Side-chain swaps in a nanobody against CsgE

The surface covered by this nanobody lay on CsgE, a curli production assembly/transport component from Alcanivorax. It comprised a short strand, neighbouring loops and helical segments, mixing aromatic, small polar and positively charged side chains.

Target sequence: MWRAPRTALCITALFCLPPPATAQNEMDMGLVVDQTISPVGKRFYQQFSSERHYLFPDTPFTVAIYEQPSARSGSIITIKAFDTPLKRFVLSFAYHWDDDRVQALVRAVEIEVRRLKLNSLLVNNPDLAKDGY

Starting nanobody: QVQLQESGGGLVQAGGSLRLSCAASGTIRRIESMGWYRQAPGKEREFVAAISHSGGANYADSVKGRFTISRDNAKNTVYLQMNSLKPEDTAVYYCAVVVTDDDTFESREYWGQGTQVTVSS

A model of the two together, with the target as the first chain:
């Protein structure tokens, strides 16, 4: 009487429960802060921000995009979170990254942001590491 | 580890045309963009045109409608078709290539030695 219903209900109920978007972060969603300067930088910001909203609509983490224009090749982009540089690269004057390329960068940044936040929590709250069983 | 070889410069009358070529060779993982810059005597080097791996192109305002950039990914070669040339286009034209690491997104820039373009009145 007890075997099939409880096992199927637990698995099915977990997948059918409310989506995370209802409870978390709609009012506290992380931003992509625009610190770009050039038209190419603005296009990169817009594409990065758009892809991040698509891939991680519920992210609570703010990232910032900084630009240092270069006279030779384009701009140097620095992406930061928690005042920590995560990525630094040259954005060419012919900025035309495929959406797939921008998505790969967005995923890489999000992984590093989450890693930084987790490390911060463990350092400041040792009891969380005890419960991380 | 990347070498660039430019060609196609020379002397041409105003209103004429030239086609520049630049071939990249060496140890190349991904060429994110290829482009052209120019430097006239007594002036700073300026952007002319660039093209991404996917074929997206960008031009300086001064050359829009007159210059066309194209790229052959199989040959790692970029071309600049320069039409309706003006004396103001007289400069040394430099090929530039941006190579990006797929995993870290770190970039490196490589520059050609330049080719002279002279447009006479």
């Amino acid at each position: 009487m007890w075997r099939a219903p409880r096992t199927a209900l637990c698995i099915t109920a977990l997948f059918c429960l409310p989506p995370p978007a209802t409870a978390q972060n709609e009012m506290d969603m992380g931003l992509v802060v625009d610190q770009t300067i050039s038209p190419v930088g603005k296009r990169f910001y817009q594409q990065f921000s758009s892809e991040r909203h698509y891939l991680f609509p519920d992210t609570p983490f703010t990232v910032a995009i900084y630009e240092q224009p270069s006279a030779r090749s384009g701009s140097i982009i620095t992406i930061k979170a928690f005042d920590t540089p995560l990525k630094r690269f040259v954005l060419s004057f012919a900025y035309h990254w495929d959406d797939d390329r921008v998505q790969a960068l967005v995923r890489a940044v999000e992984i590093e942001v989450r890693r930084l936040k987790l490390n911060s929590l463990l350092v400041n709250n040792p009891d969380l590491a005890k419960d991380g069983y | 580890q990347v070498q660039l070889q430019e060609s196609g410069g020379g002397l041409v009358q105003a209103g004429g045309s030239l086609r520049l070529s630049c071939a990249a060779s060496g140890t190349i993982r991904r060429i994110e963009s290829m482009g052209w810059y120019r430097q006239a005597p007594g002036k700073e080097r300026e952007f002319v045109a660039a093209i991404s791996h996917s074929g997206g192109a960008n031009y300086a305002d001064s050359v829009k409608g007159r210059f066309t950039i194209s790229r052959d990914n199989a040959k790692n070669t970029v071309y600049l078709q320069m039409n309706s040339l003006k004396p103001e286009d007289t400069a040394v034209y430099y090929c530039a290539v941006v190579v990006t690491d797929d995993d870290t997104f770190e970039s490196r820039e490589y520059w050609g030695q330049g080719t002279q373009v002279t447009v006479s009145s």

The effects reported here, structures and outcomes alike, are unverified predictions from a model, not measurements. Residues are numbered sequentially along each chain, not by an antibody scheme. Each candidate was made from and compared with the parent sequence, meaning the best design so far. The first parent, the starting nanobody, could not be placed reliably on the target.

Candidate 1. For the I51N variant, the predicted strength of binding stayed about the same. Trading hydrophobic isoleucine for polar asparagine in CDR2 left the binder still without a dependable pose, so there were no contacts to compare. The swap was dropped.

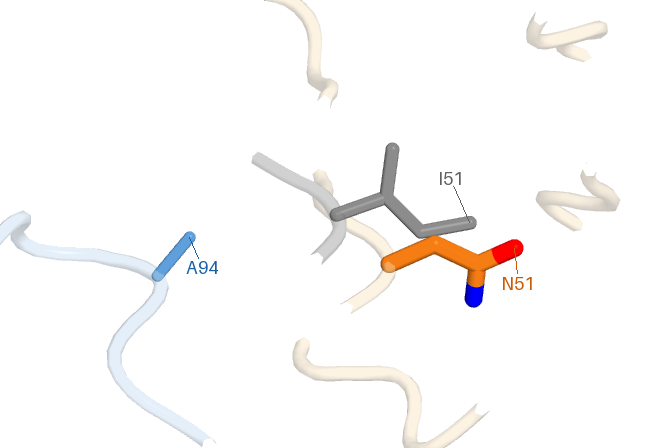
The I51N swap near target Ala94, with the old side chain gray, the new one orange and the target blue. Throughout, dashed lines are the polar contacts of just the one model drawn; a bond that most other predictions lack is treated as absent in the text.

Candidate 2. Following G56Y, computed affinity rose far above that of the parent sequence. The binder now adopted a well-defined pose, with its CDR2 Tyr56 resting against target Ala94 and His96. Glycine has no side chain, so the added ring probably supplied a missing surface for this target loop. This candidate became the parent sequence.

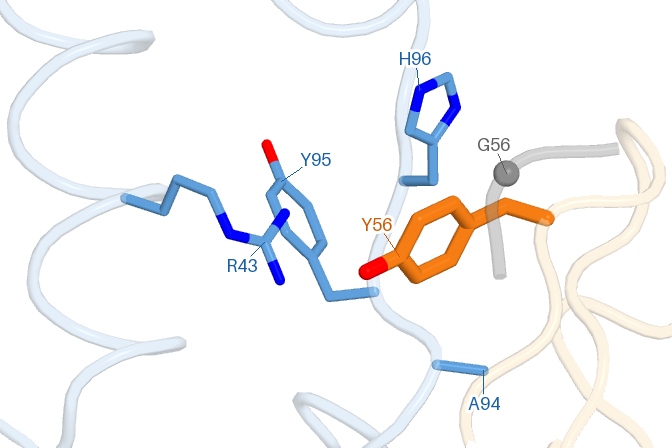
G56Y with target Arg43, Ala94, Tyr95 and His96.

Candidate 3. After S33T, S52R and F105S, the binder was predicted to hold the target far more loosely than the parent sequence did. In the parent, CDR1 Ser33 hydrogen-bonded to target Ser92, CDR2 Ser52 lay against target Ala94, and CDR3 Phe105 nestled among target Trp97, Arg101, Ala104 and Leu105. No reliable pose remained, and the swaps were discarded. Losing the ring or crowding the serine sites could have been responsible, but no swap was isolated.

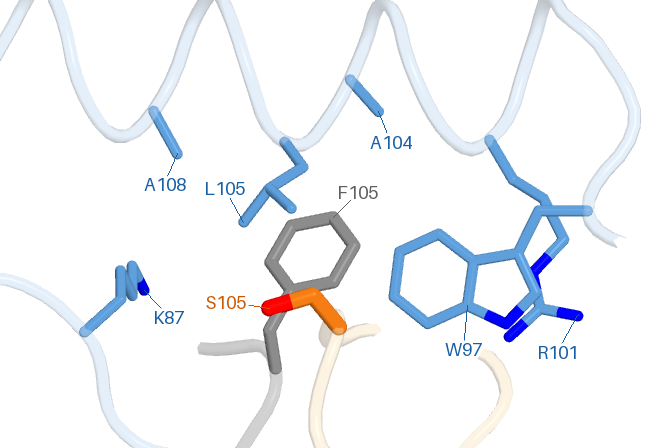
F105S with target Lys87, Trp97, Arg101, Ala104, Leu105 and Ala108.

Candidate 4. For the S33W variant, the modelled strength of binding shrank sharply. The hydroxyl of binder Ser33 had bonded to target Ser92, whereas with tryptophan the binder's placement became uncertain. The large indole probably did not fit a site suited to a small polar group. Serine stayed.

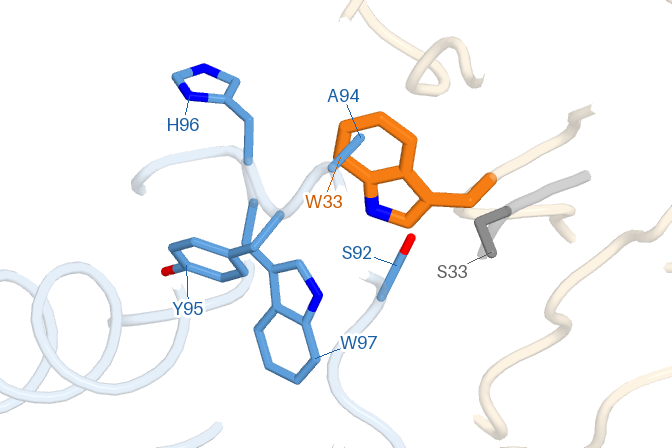
S33W with target Ser92, Ala94, Tyr95, His96 and Trp97.

Candidate 5. Following E109W, predicted affinity decreased relative to the parent sequence. CDR3 Glu109 had formed a salt bridge with target Arg72 and hydrogen bonds to the side chain and backbone of target Ser73. Tryptophan leaned on target Ser73, Val90 and Ser92 but made none of those polar links. Binder Tyr37 also lost its hold on target Ser73, and binder Val98 on target Val90. The new packing apparently could not repay these losses, and glutamate was kept.

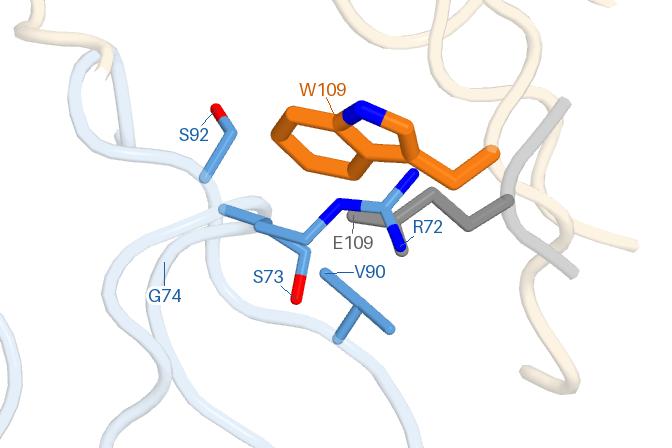
E109W with target Arg72, Ser73, Gly74, Val90 and Ser92.

Candidate 6. After E32W, the binder was expected to grip much more loosely than the parent sequence. CDR1 Glu32 had hydrogen-bonded to and lain against target Trp97 while pairing with the positive charge of target Arg101. Tryptophan left no trustworthy pose, perhaps through added bulk, lost charge or both, and was rejected.

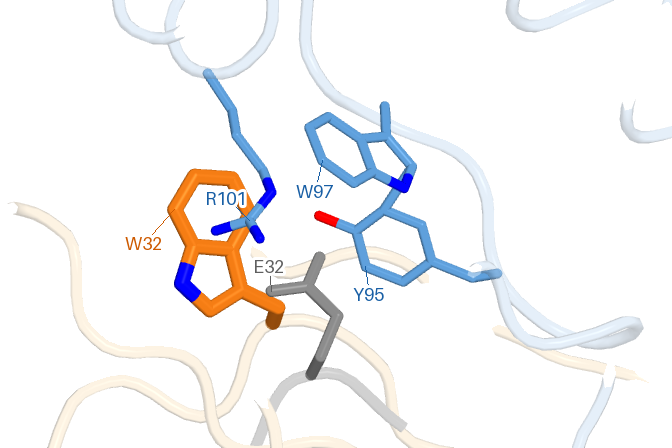
E32W with target Tyr95, Trp97 and Arg101.

Candidate 7. For the variant with S52V, S54G and N58G, computed binding strength fell steeply. In the parent's CDR2, Ser52 had touched target Ala94, Ser54 had hydrogen-bonded to target His96, and Asn58 to the backbone of target Phe93. The variant had no settled pose and was set aside. The glycines removed hydrogen-bonding groups and may have loosened the loop, although the three effects could not be separated.

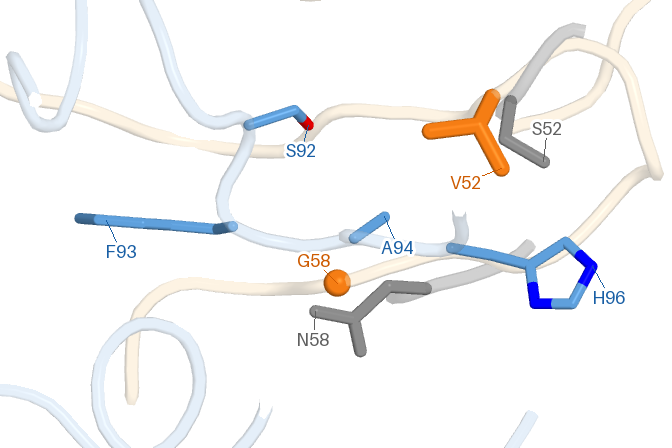
S52V and N58G with target Ser92, Phe93, Ala94 and His96.

Candidate 8. Following I51T, E106R and S107P, modelled affinity dropped far below that of the parent sequence. CDR2 Ile51 and CDR3 Glu106 had only grazed target Ala94 and Arg88, respectively, while CDR3 Ser107 had met target Phe89 and hydrogen-bonded to the backbone of target Val90. The pose became unreliable, and none of the swaps was kept. Proline may have disrupted pairing with this strand, or arginine may have repelled target Arg88, but neither was tested alone.

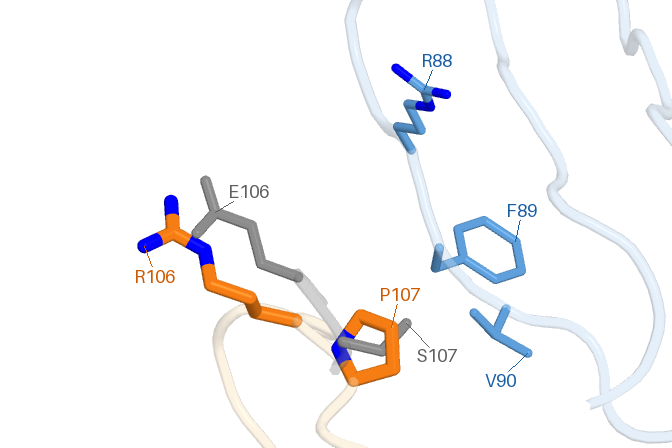
S107P and E106R with target Arg88, Phe89 and Val90.

Candidate 9. After E32L, the binder's predicted hold was far looser than that of the parent sequence. Leucine is close to glutamate in size but cannot supply its hydrogen bond to target Trp97 or its salt bridge to target Arg101. No clear pose emerged, suggesting that bulk was not the only issue at this position. The swap was discarded.

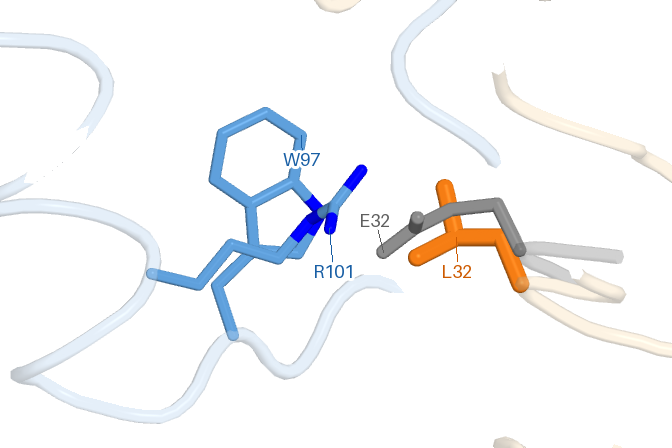
E32L with target Trp97 and Arg101.

Candidate 10. For the E32S variant, the expected strength of binding shrank greatly. Small, polar serine also left the binder without a convincing placement. Since aromatic, aliphatic and polar replacements had all fared badly, target Trp97 and Arg101 probably required the charge and reach of the carboxylate. Binder Glu32 remained.

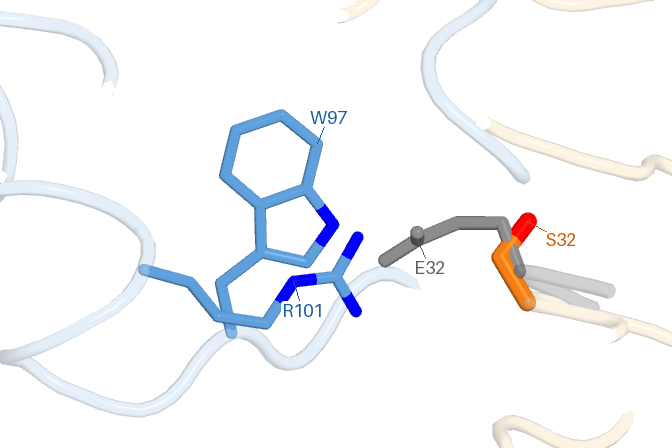
E32S with target Trp97 and Arg101.

Candidate 11. Following A50L, computed affinity declined relative to the parent sequence. CDR2 Ala50 had only brushed target Ala94, and leucine made fuller contact with it. However, binder Ser33 lost its hydrogen bond to target Ser92, and framework Tyr37 lost its packing against target Ser73 and its bond to that residue's backbone. The larger side chain seemingly nudged the surfaces out of register, so alanine stayed.

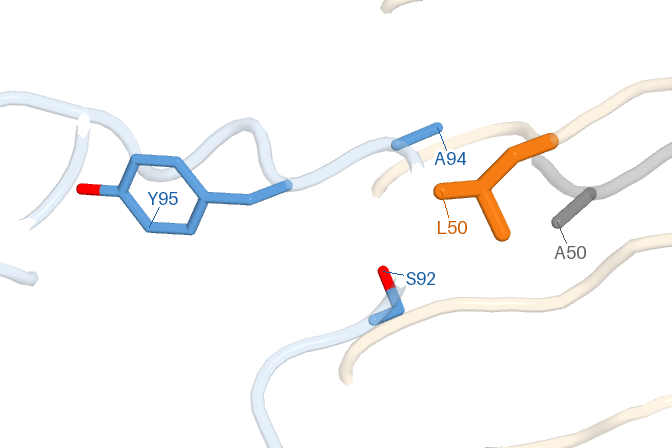
A50L with target Ser92, Ala94 and Tyr95.

Candidate 12. After S54T, V98I and T100L, the binder was predicted to hold the target more tightly than the parent sequence did. CDR2 Thr54 preserved the hydrogen bond to target His96. In CDR3, Ile98 kept valine's contact with target Val90 and also reached target Ser92, while Leu100 settled against target Trp97, where threonine had merely skimmed target Arg101. Binder Phe105 lost contact with that arginine. Modestly larger hydrophobic groups plausibly filled the interface better, though no single swap could be credited. All three entered the parent sequence.

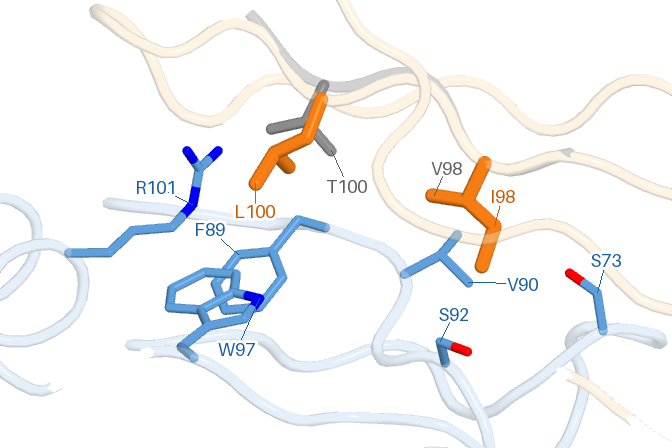
V98I and T100L with target Ser73, Phe89, Val90, Ser92, Trp97 and Arg101.

Candidate 13. For the A57T variant, modelled binding strength persisted at about the parent's level. Neither alanine nor threonine at this CDR2 position made lasting contact with the target, which likely explained the indifference. The swap was not carried forward.

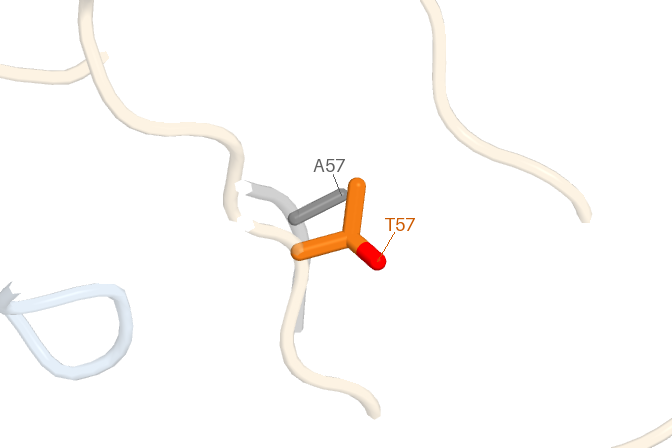
A57T, with no target residue close enough to be drawn.

Candidate 14. Following D102P, predicted affinity was roughly maintained. CDR3 Asp102 had formed a salt bridge with target Arg101, whereas proline made no persistent contact, and binder Thr54 lost its hydrogen bond to target His96. The contacts did not explain why this cost so little; perhaps both links were minor. The parent sequence was unchanged.

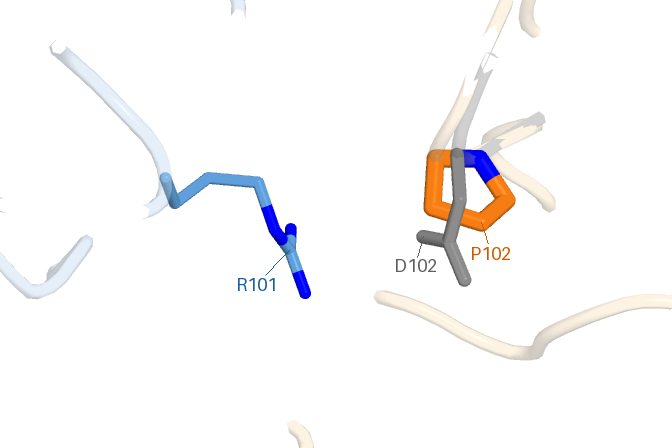
D102P with target Arg101.

Candidate 15. After H53G, the binder was expected to hold on more tightly than the parent sequence. Neither histidine nor glycine at this CDR2 position steadily touched the target. Elsewhere, binder Glu32 gained packing against target Trp97, while binder Thr54 lost its bond to target His96. These shifts did not clearly account for the gain, although glycine may have let the loop relax. The swap was kept.

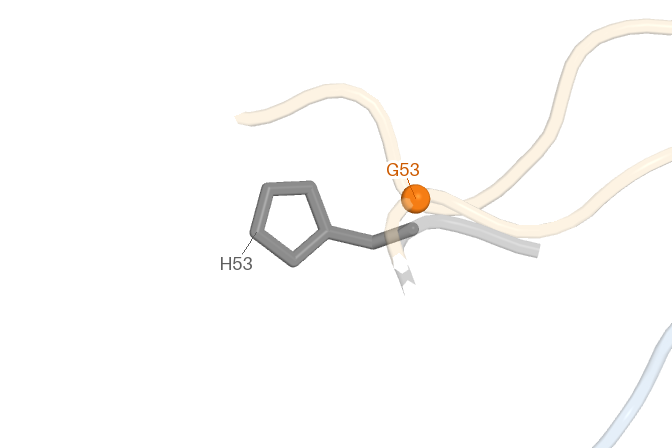
H53G, with no target residue close enough to be drawn.

Candidate 15 was the best design overall, carrying H53G, S54T, G56Y, V98I and T100L. It had a confidently modelled interface and was predicted to bind far better than the starting nanobody.

Final sequence: QVQLQESGGGLVQAGGSLRLSCAASGTIRRIESMGWYRQAPGKEREFVAAISGTGYANYADSVKGRFTISRDNAKNTVYLQMNSLKPEDTAVYYCAVIVLDDDTFESREYWGQGTQVTVSS

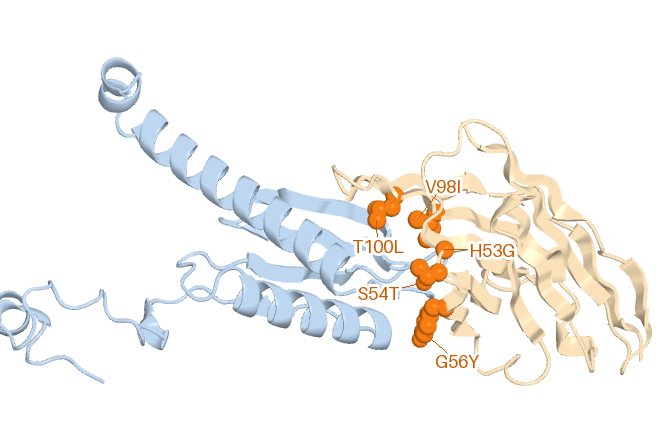
The final complex, with the target pale blue, the binder pale orange and the side chains that differ from the start as orange spheres.

For this target, the predictions favored a tyrosine at binder position 56 against target Ala94 and His96, and glutamates at binder positions 32 and 109, the first facing target Trp97 and Arg101, the second target Arg72 and Ser73. They also favored hydrophobic Ile98, Leu100 and Phe105 in CDR3 over the target patch around Phe89, Val90, Trp97 and Leu105, although these positions were only changed in groups. Binder Ser33, Asn58 and Ser107 supplied compact hydrogen-bonding residues, while framework aromatics Tyr37, Phe47 and Trp111 together covered target Arg72, Ser73 and Phe93. Away from direct contact, glycine was preferred to histidine at binder position 53.

The predictions argued against bulk at binder positions 33 and 50, against uncharged replacements for either glutamate, and, less certainly, against stripping polar side chains from CDR2 or placing proline beside the target strand. Added packing was favored when it left the main polar contacts intact.